# Designing a minibinder against a Sec3 C-terminal domain

A tyrosine, its ring suited to nonpolar contact and its hydroxyl to hydrogen bonding, borders a largely hydrophobic, helical site on our target, an exocyst complex component Sec3 C-terminal domain-containing protein from Bilateria. The binder has 64 residues in three helices, the first of which lies along the site.

Target sequence: MSFLLLTAQAFLRNFVMLQLFFEGVQAKVAQGVKESEISYQMAYSKPELRKVIREYPAREVKKGLDMFYDNIYGYLQVVWRAMQEEFIQQYKYIEELIQRCYPGSMIVLDFSIQNILEFFSEIARSH

Starting binder: MLRLITLVRLIVEVVELIKEFGNPEIKEKVREAHERIERGEDPVEVIKELKEEVEELVEEAEEQ

Co-folded model of the target and the binder:
């Protein structure tokens, strides 16, 4: 297995868990559970969300993005910007779901949109 | 939602092909994909098509 594929899998591992968590939330909503009552579902309780977020710390996200940049930019530079845009959109989507499904909880991802923009800026300056 | 994961996976797959089998024909396909994305085409679809084109070129080279 190539180093690049291993790097991409490591970067995406915890993001997949976050994605699977919120796909489950959306399935419950589709079944008729109110978004504001999602936290009453045992699998989607506040402690369960905090557990999933803990697997997605800011330092590992930045490291993954930096490693991804290092491995792809020289071969296919045009997609870096496309990836940045998709990453931002996915972040905003998850942030909105947290606000809708866990209102008043003060649960947040380990990084903000400002942190993401700083990650991208720092990565660009170091290369 | 799945767009980020799909895009990242496609990018990795294409870059690996470029690293292993890079040649002038593949480089031209990459340049064309760049222009399509800059014109505003959907990056996921452009890279998916690029992957398919590069795979064909690799298969042709291996058959010769």
């Amino acid at each position: 297995m190539s180093f690049l594929l291993l790097t991409a899998q490591a970067f995406l591992r915890n993001f997949v868990m976050l994605q699977l968590f919120f796909e489950g939330v959306q399935a419950k909503v589709a079944q008729g559970v109110k978004e504001s009552e999602i936290s009453y579902q045992m699998a989607y309780s506040k402690p369960e969300l905090r557990k999933v977020i803990r697997e997605y710390p800011a330092r590992e996200v930045k490291k993954g993005l930096d490693m991804f940049y290092d491995n792809i930019y020289g071969y296919l530079q045009v997609v870096w910007r496309a990836m940045q845009e998709e990453f931002i959109q996915q972040y905003k989507y998850i942030e909105e779901l947290i606000q809708r499904c866990y209102p008043g909880s003060m649960i947040v991802l380990d990084f903000s949109i400002q942190n993401i923009l700083e990650f991208f800026s720092e990565i660009a300056r170091s290369h | 939602m799945l767009r980020l994961i799909t895009l990242v996976r496609l990018i990795v797959e294409v870059v690996e092909l470029i690293k292993e089998f890079g040649n002038p024909e593949i480089k031209e396909k990459v340049r064309e994909a760049h222009e399509r994305i800059e014109r505003g085409e959907d990056p996921v679809e452009v890279i998916k098509e690029l992957k398919e084109e590069v795979e064909e070129l690799v298969e042709e080279a291996e058959e010769q």

All structures and outcomes here are computed, and none is a laboratory measurement. Each variant edits the binder and is compared with the incumbent, the best design so far, which it replaces only if its predicted binding is better.

## 1. V12A

What happens when V12, in the binder's first helix, shrinks to alanine?

Prediction: The modelled interaction is about unchanged. Valine touches target L4, L5, A8 and F68, while alanine keeps only the leucines, and binder I11 and I37 lose contacts too. The extra reach of valine appears dispensable.

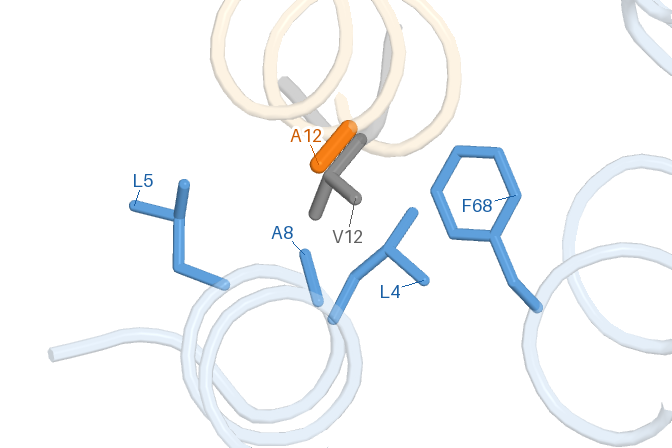
V12A beside target L4, L5, A8 and F68, with the old side chain gray, the new one orange and target residues blue. Throughout, dashed lines are the polar contacts of just the one model drawn; the text follows the consensus of the predictions, so the two can differ.

## 2. I11A

And if the neighboring I11 becomes alanine?

Prediction: This is a better predicted binder and becomes the incumbent. Isoleucine presses against target F68, I72 and V79, which alanine only grazes, along with L76. Binder L7 trades target E86 for V79. The branched side chain may have crowded this spot, so that a methyl group lets the helix settle.

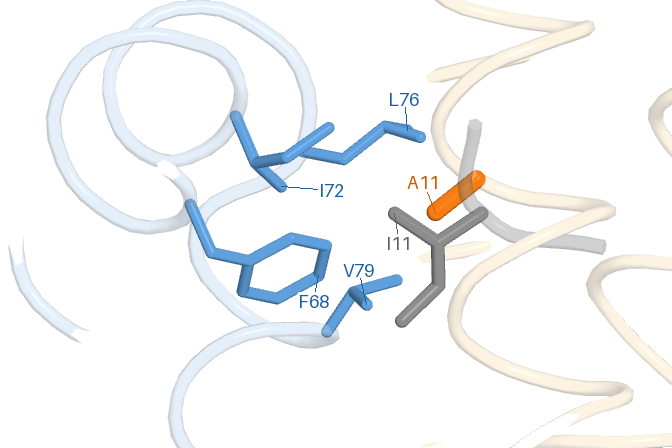
I11A with target F68, I72, L76 and V79.

## 3. L2F, I5F, A11V and L50Q

What about phenylalanines in the opening loop and first helix, valine at 11, and glutamine in the third helix?

Prediction: The variant is far inferior by the score. Beforehand, binder I5 rests on target L12, V16 and Q19, while the other edited residues make glancing contacts. Afterward, the binder cannot be placed reliably. Crowding at 11 is plausible, but no edit can be singled out.

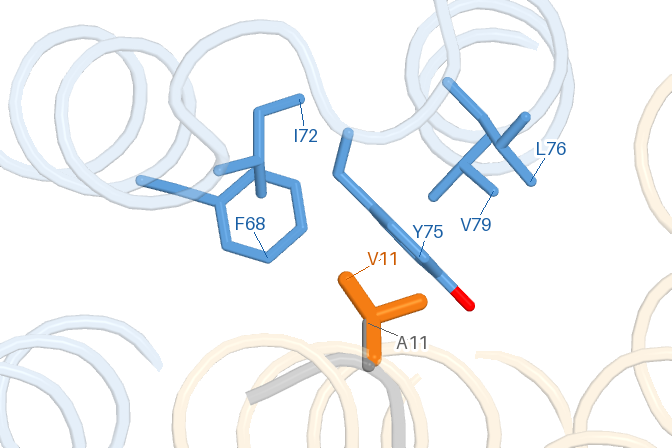
A11V with target F68, I72, Y75, L76 and V79.

## 4. L2G

How does the opening loop respond to glycine in place of L2?

Prediction: Modelled binding holds level. Leucine and glycine both merely brush target Q19, so this side chain seems to offer little. Binder M1 loses its backbone hydrogen bond to target Q90 without evident cost.

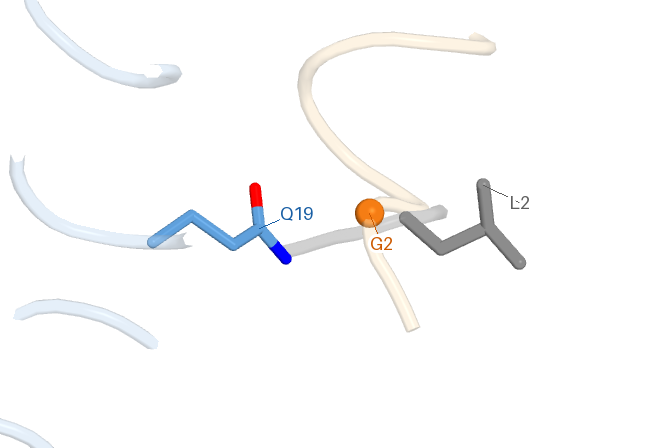
L2G near target Q19.

## 5. R3S

What follows when R3, at the start of the first helix, becomes serine?

Prediction: The edit is predicted to impair binding. Arginine lies against target E86 and forms a salt bridge with it. Serine keeps the contact and offers a hydrogen bond, but a short, neutral side chain apparently cannot replace the charge pairing.

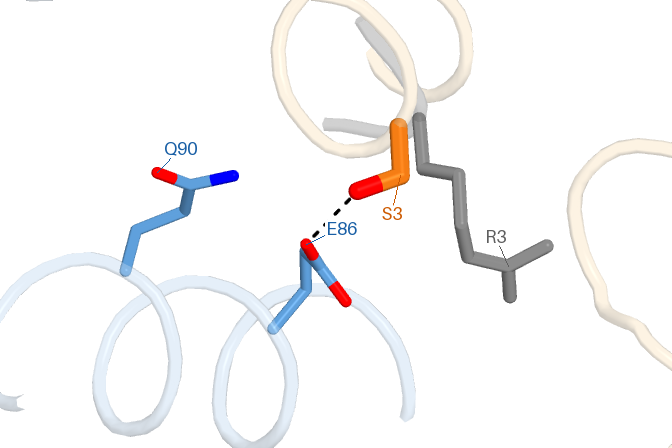
R3S with target E86 and Q90.

## 6. V14E

What does glutamate do in place of V14, midway along the first helix?

Prediction: The modelled interaction gets much weaker. Both side chains lie against target L76, and binder A11 and V12 even gain contact with target F68. The likely cost is chemical: a carboxylate pressed against leucine gives up water and receives no polar partner in return.

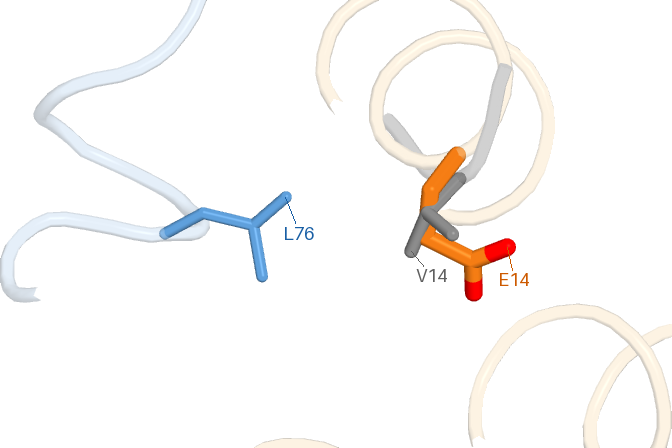
V14E beside target L76.

## 7. L2A, R3Q, L4M and E16Q

How do alanine in the loop, methionine at 4 and glutamines for two charged first-helix residues fare together?

Prediction: This is a poorer predicted binder. Binder A2 stays peripheral, and M4 keeps leucine's contacts with target F15, M83, E86 and F87. The glutamines give up R3's salt bridge to target E86 and E16's hydrogen bond to target S2. The lost bridge echoes R3S, though the blame cannot be divided.

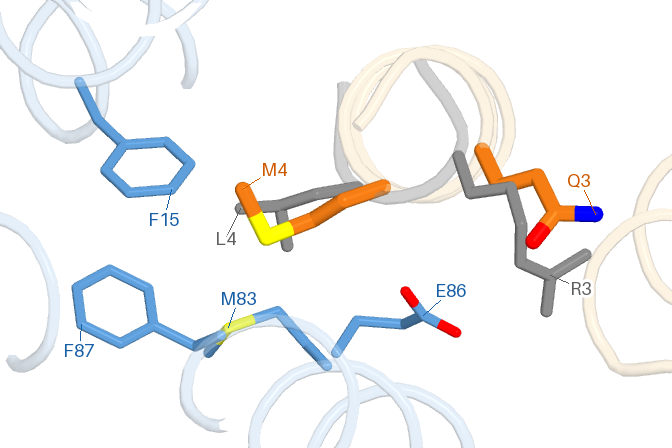
L4M and R3Q with target F15, M83, E86 and F87.

## 8. M1P

What if the binder begins with proline?

Prediction: The variant is neither superior nor inferior by the score. Methionine touches target Q19 and Q90, with a backbone hydrogen bond to the latter. Proline only skims target Q19 and E23, suggesting that this end of the loop is forgiving.

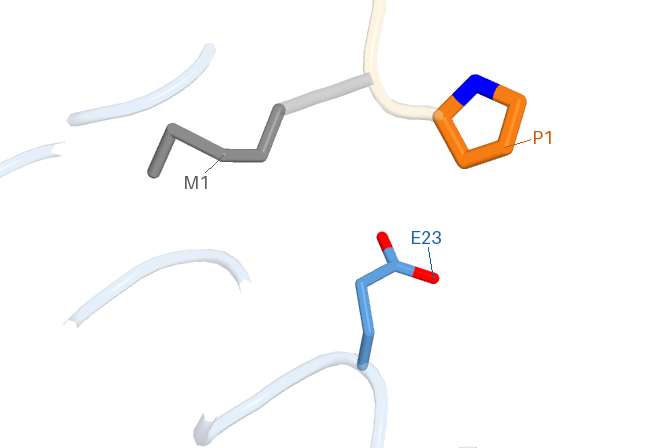
M1P near target E23, with the old binder laid onto the new pose.

## 9. I5M

What comes of swapping branched I5, in the first helix, for flexible methionine?

Prediction: Little changes in modelled binding. Methionine retains target L12 and exchanges V16 and Q19 for F15, while binder M1 picks up target I94. Either nonpolar side chain seems to suit this patch.

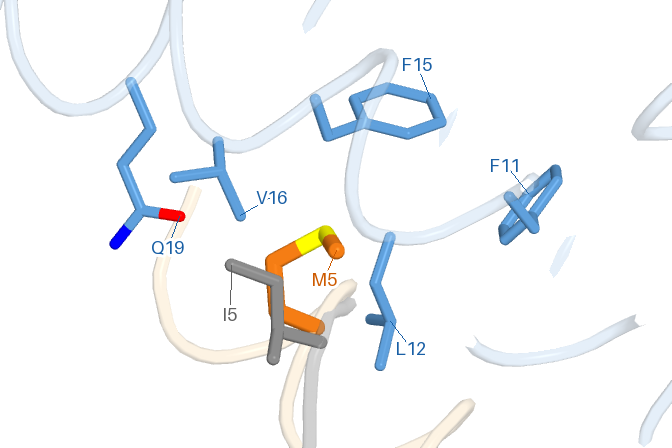
I5M with target F11, L12, F15, V16 and Q19.

## 10. V8N

One helical turn along, what does asparagine do in place of V8?

Prediction: The modelled interaction gets weaker. Both residues touch target F11, L12 and F68. As with V14E, unchanged neighbors can hide a chemical mismatch, since these nonpolar side chains probably leave the amide's hydrogen bonding unsatisfied.

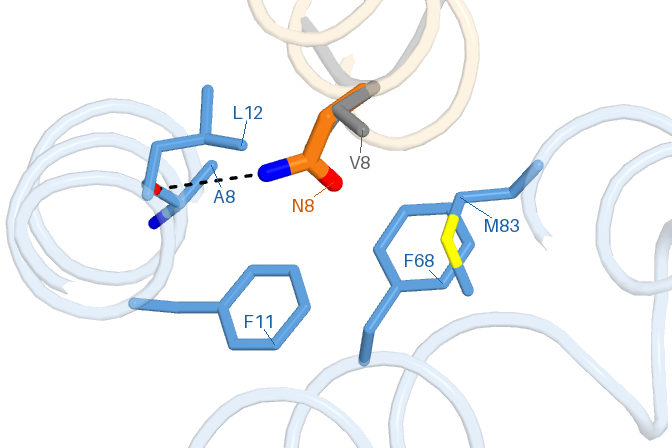
V8N among target A8, F11, L12, F68 and M83.

## 11. H34Q

In the second helix, what happens when H34 becomes glutamine?

Prediction: The edit is predicted to improve binding and is carried forward. Histidine rests against target L76, Q77 and V78. Glutamine keeps L76 and V78 and hydrogen bonds to the backbone of Q77 and V78, while binder A11 and V12 gain contact with target F68. This amide finds polar partners where the target's loop enters a helix, which probably explains the gain.

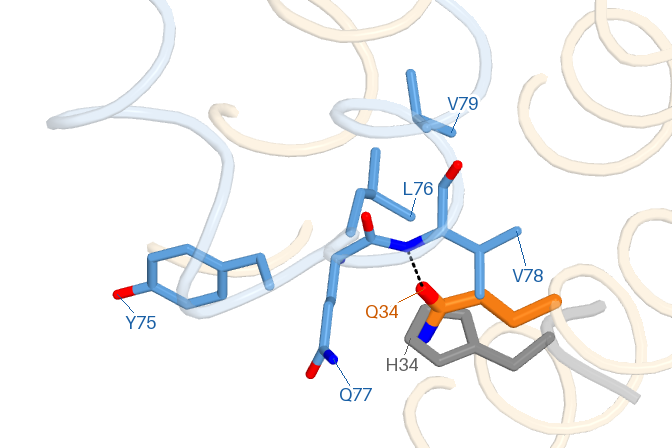
H34Q with target Y75, L76, Q77, V78 and V79.

## 12. L2H, L4A, A11W and E38W

What results from histidine in the loop, alanine at 4, and tryptophans in the first and second helices?

Prediction: This is a far poorer predicted binder, with no dependable placement on the target. In the incumbent, binder L4 sits against target F15, M83, E86 and F87, A11 meets target F68, and E38 pairs with target R81. Emptying the first site while overfilling the second could explain it, but neither effect is isolated.

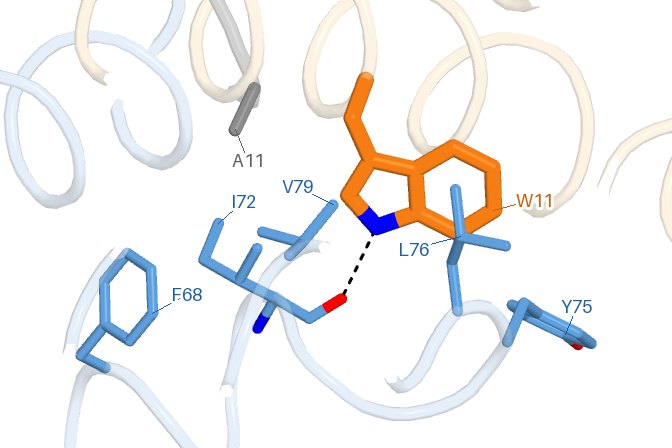
A11W with target F68, I72, Y75, L76 and V79.

## 13. M1S, L4F, R9I and K19R

How about serine at the tip, with phenylalanine, isoleucine and arginine along the first helix?

Prediction: The variant is superior by the score and becomes the incumbent, with all its edits. Binder F4 adds target F11 to leucine's contacts, plausibly filling an aromatic pocket more fully. Binder I9 reaches target L5, where arginine had no lasting contact. Binder R19 stays on target Y75 and adds a hydrogen bond to N71, and binder S1's backbone bonds to target Q19. The credit belongs to the set.

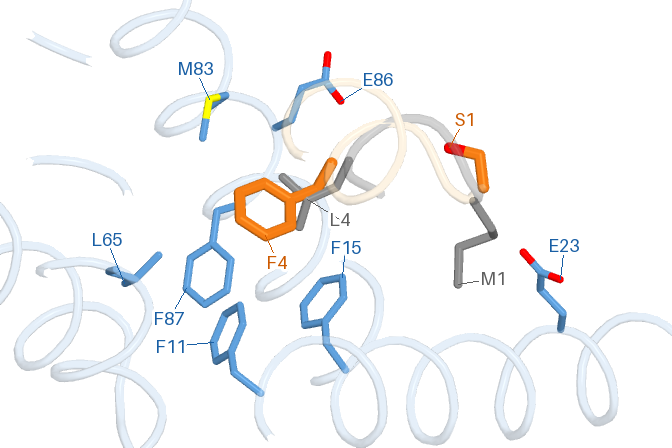
L4F and M1S with target F11, F15, E23, L65, M83, E86 and F87.

## 14. R3K, F4L, L7F and R19K

What if the first helix takes lysines for these arginines and moves its phenylalanine from 4 to 7?

Prediction: The modelled interaction gets much weaker. Binder K3 touches target E86 without the salt bridge, and K19 lacks the bond to target N71. Binder L4 loses target F11 and gains Q90, while F7 trades target E86 for V79. Any of these changes may contribute.

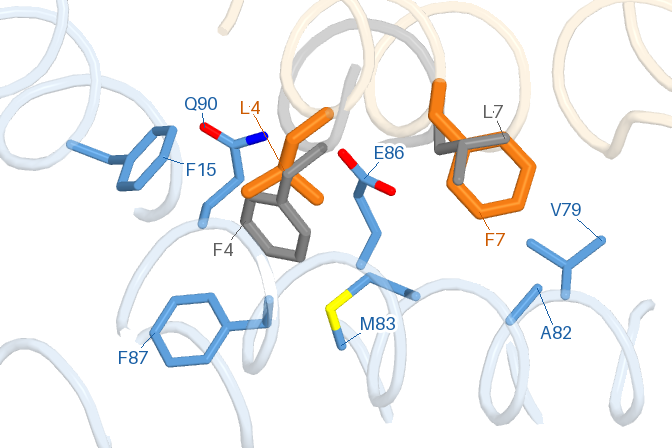
F4L and L7F with target F15, V79, A82, M83, E86, F87 and Q90.

## 15. S1M, F4L, A11V and Q34N

What happens when positions 1 and 4 revert, 11 grows and 34 shortens?

Prediction: Together these edits are predicted to impair binding greatly. Binder M1 lacks serine's bond to target Q19, and L4 again loses target F11. Binder N34 bonds to the target backbone at Y75 instead of Q77, V78 and V79. Binder V11 adds target F68 and V79, much like the original isoleucine, so crowding is possible, though not separable from the rest.

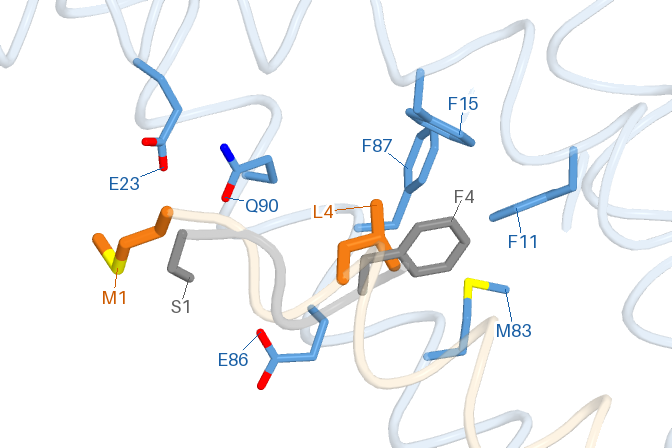
F4L and S1M with target F11, F15, E23, M83, E86, F87 and Q90.

## 16. L2T, L7Y, I9Y and R19Y

How do three tyrosines along the first helix fare, with threonine in the loop?

Prediction: The variant is far inferior by the score. Binder Y7 hydrogen bonds to the backbone of target V79 but loses E86, and Y9 extends from target L5 to Q9 and L12. Binder Y19 loses target N71 and only skims Y75, while T2 loosens on target Q19. The rings may displace the helix, but the contacts identify no clear cause.

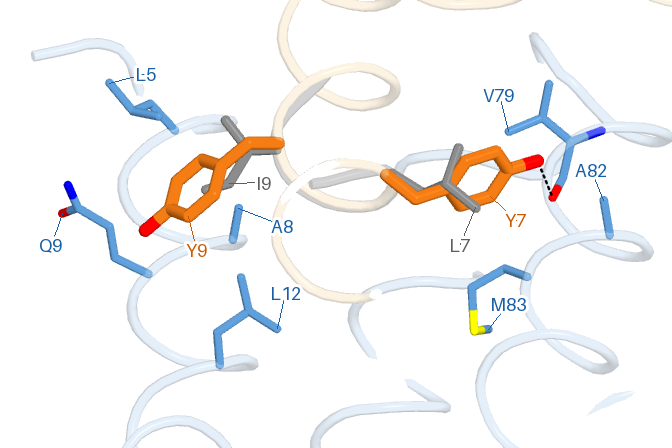
L7Y and I9Y with target L5, A8, Q9, L12, V79, A82 and M83.

## 17. E45D

What about shortening E45, in the third helix, to aspartate?

Prediction: Modelled binding stays about the same. Neither residue makes lasting contact with the target, and the charge is conserved, so the interface presumably feels little difference.

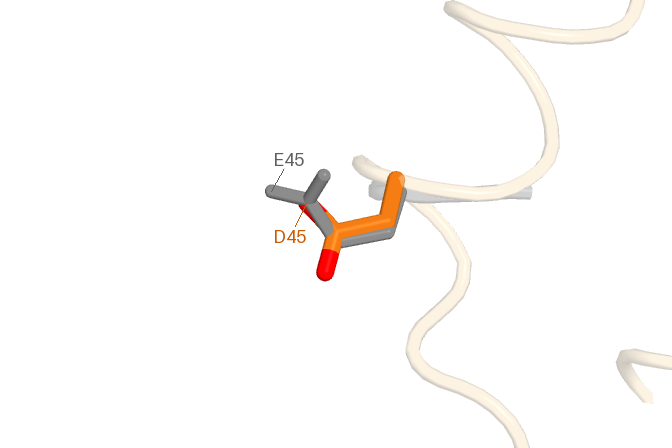
E45D, with no target residue close enough to be drawn.

## 18. E38Y

What does tyrosine do in place of E38, in the second helix?

Prediction: The variant is on a par with the incumbent by the score. Glutamate rests on target V78 and no longer pairs with R81 in the incumbent, while tyrosine just brushes V78. This edge position seems tolerant.

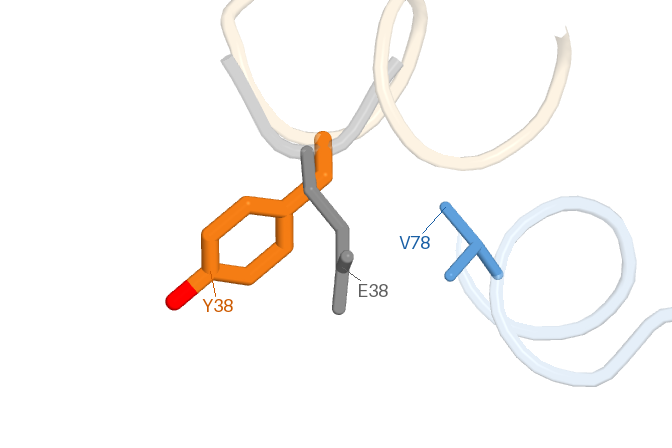
E38Y beside target V78.

## 19. R19K

What happens when R19, late in the first helix, alone returns to lysine?

Prediction: This is a comparable predicted binder. Lysine keeps target Y75 but loses the hydrogen bond to N71. That bond therefore seems dispensable, and unlikely by itself to explain the gain in variant 13 or the loss in variant 14.

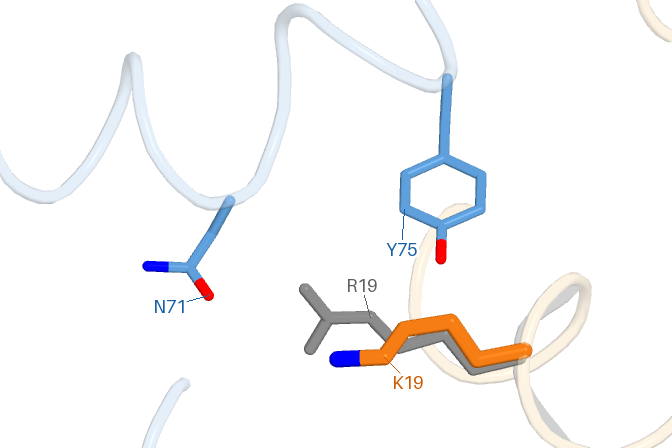
R19K with target N71 and Y75.

## What the target wants

The best design is variant 13, a far better predicted binder than the start, carrying M1S, L4F, R9I, I11A, K19R and H34Q.

Final binder: SLRFITLVILAVEVVELIREFGNPEIKEKVREAQERIERGEDPVEVIKELKEEVEELVEEAEEQ

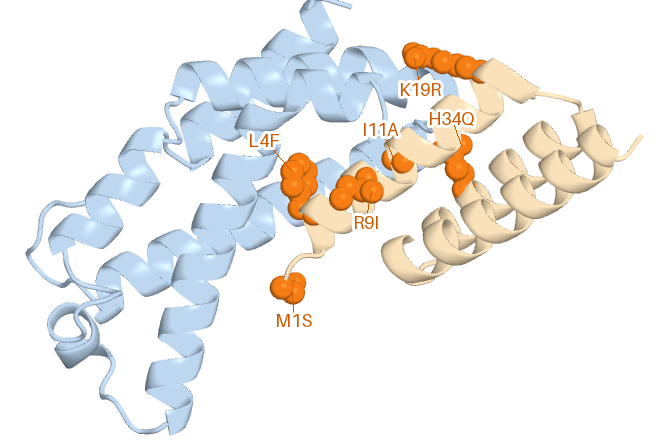
The final complex, with the target pale blue, the binder pale orange and side chains that differ from the start as orange spheres.

The predictions favor a first helix with a nonpolar face and little bulk at its center: valine at binder 8 against target F68 and M83, alanine at 11 by target I72, and valine at 14 on target L76. They also favor arginine at binder 3, paired with target E86, and glutamine at 34, bonded to the target backbone from Q77 to V79.

Phenylalanine at binder 4, among target F11, F15 and F87, and isoleucine at 9, on target L5, are supported only as part of a group of edits. Binder positions 1, 2, 5, 12, 19, 38 and 45 tolerate the single substitutions tried.

The predictions argue against polar or charged side chains at binder 8 and 14, bulk at 11, and giving up the salt bridge at 3. Aromatic rings at 7 also warrant caution, although they appear only alongside other edits.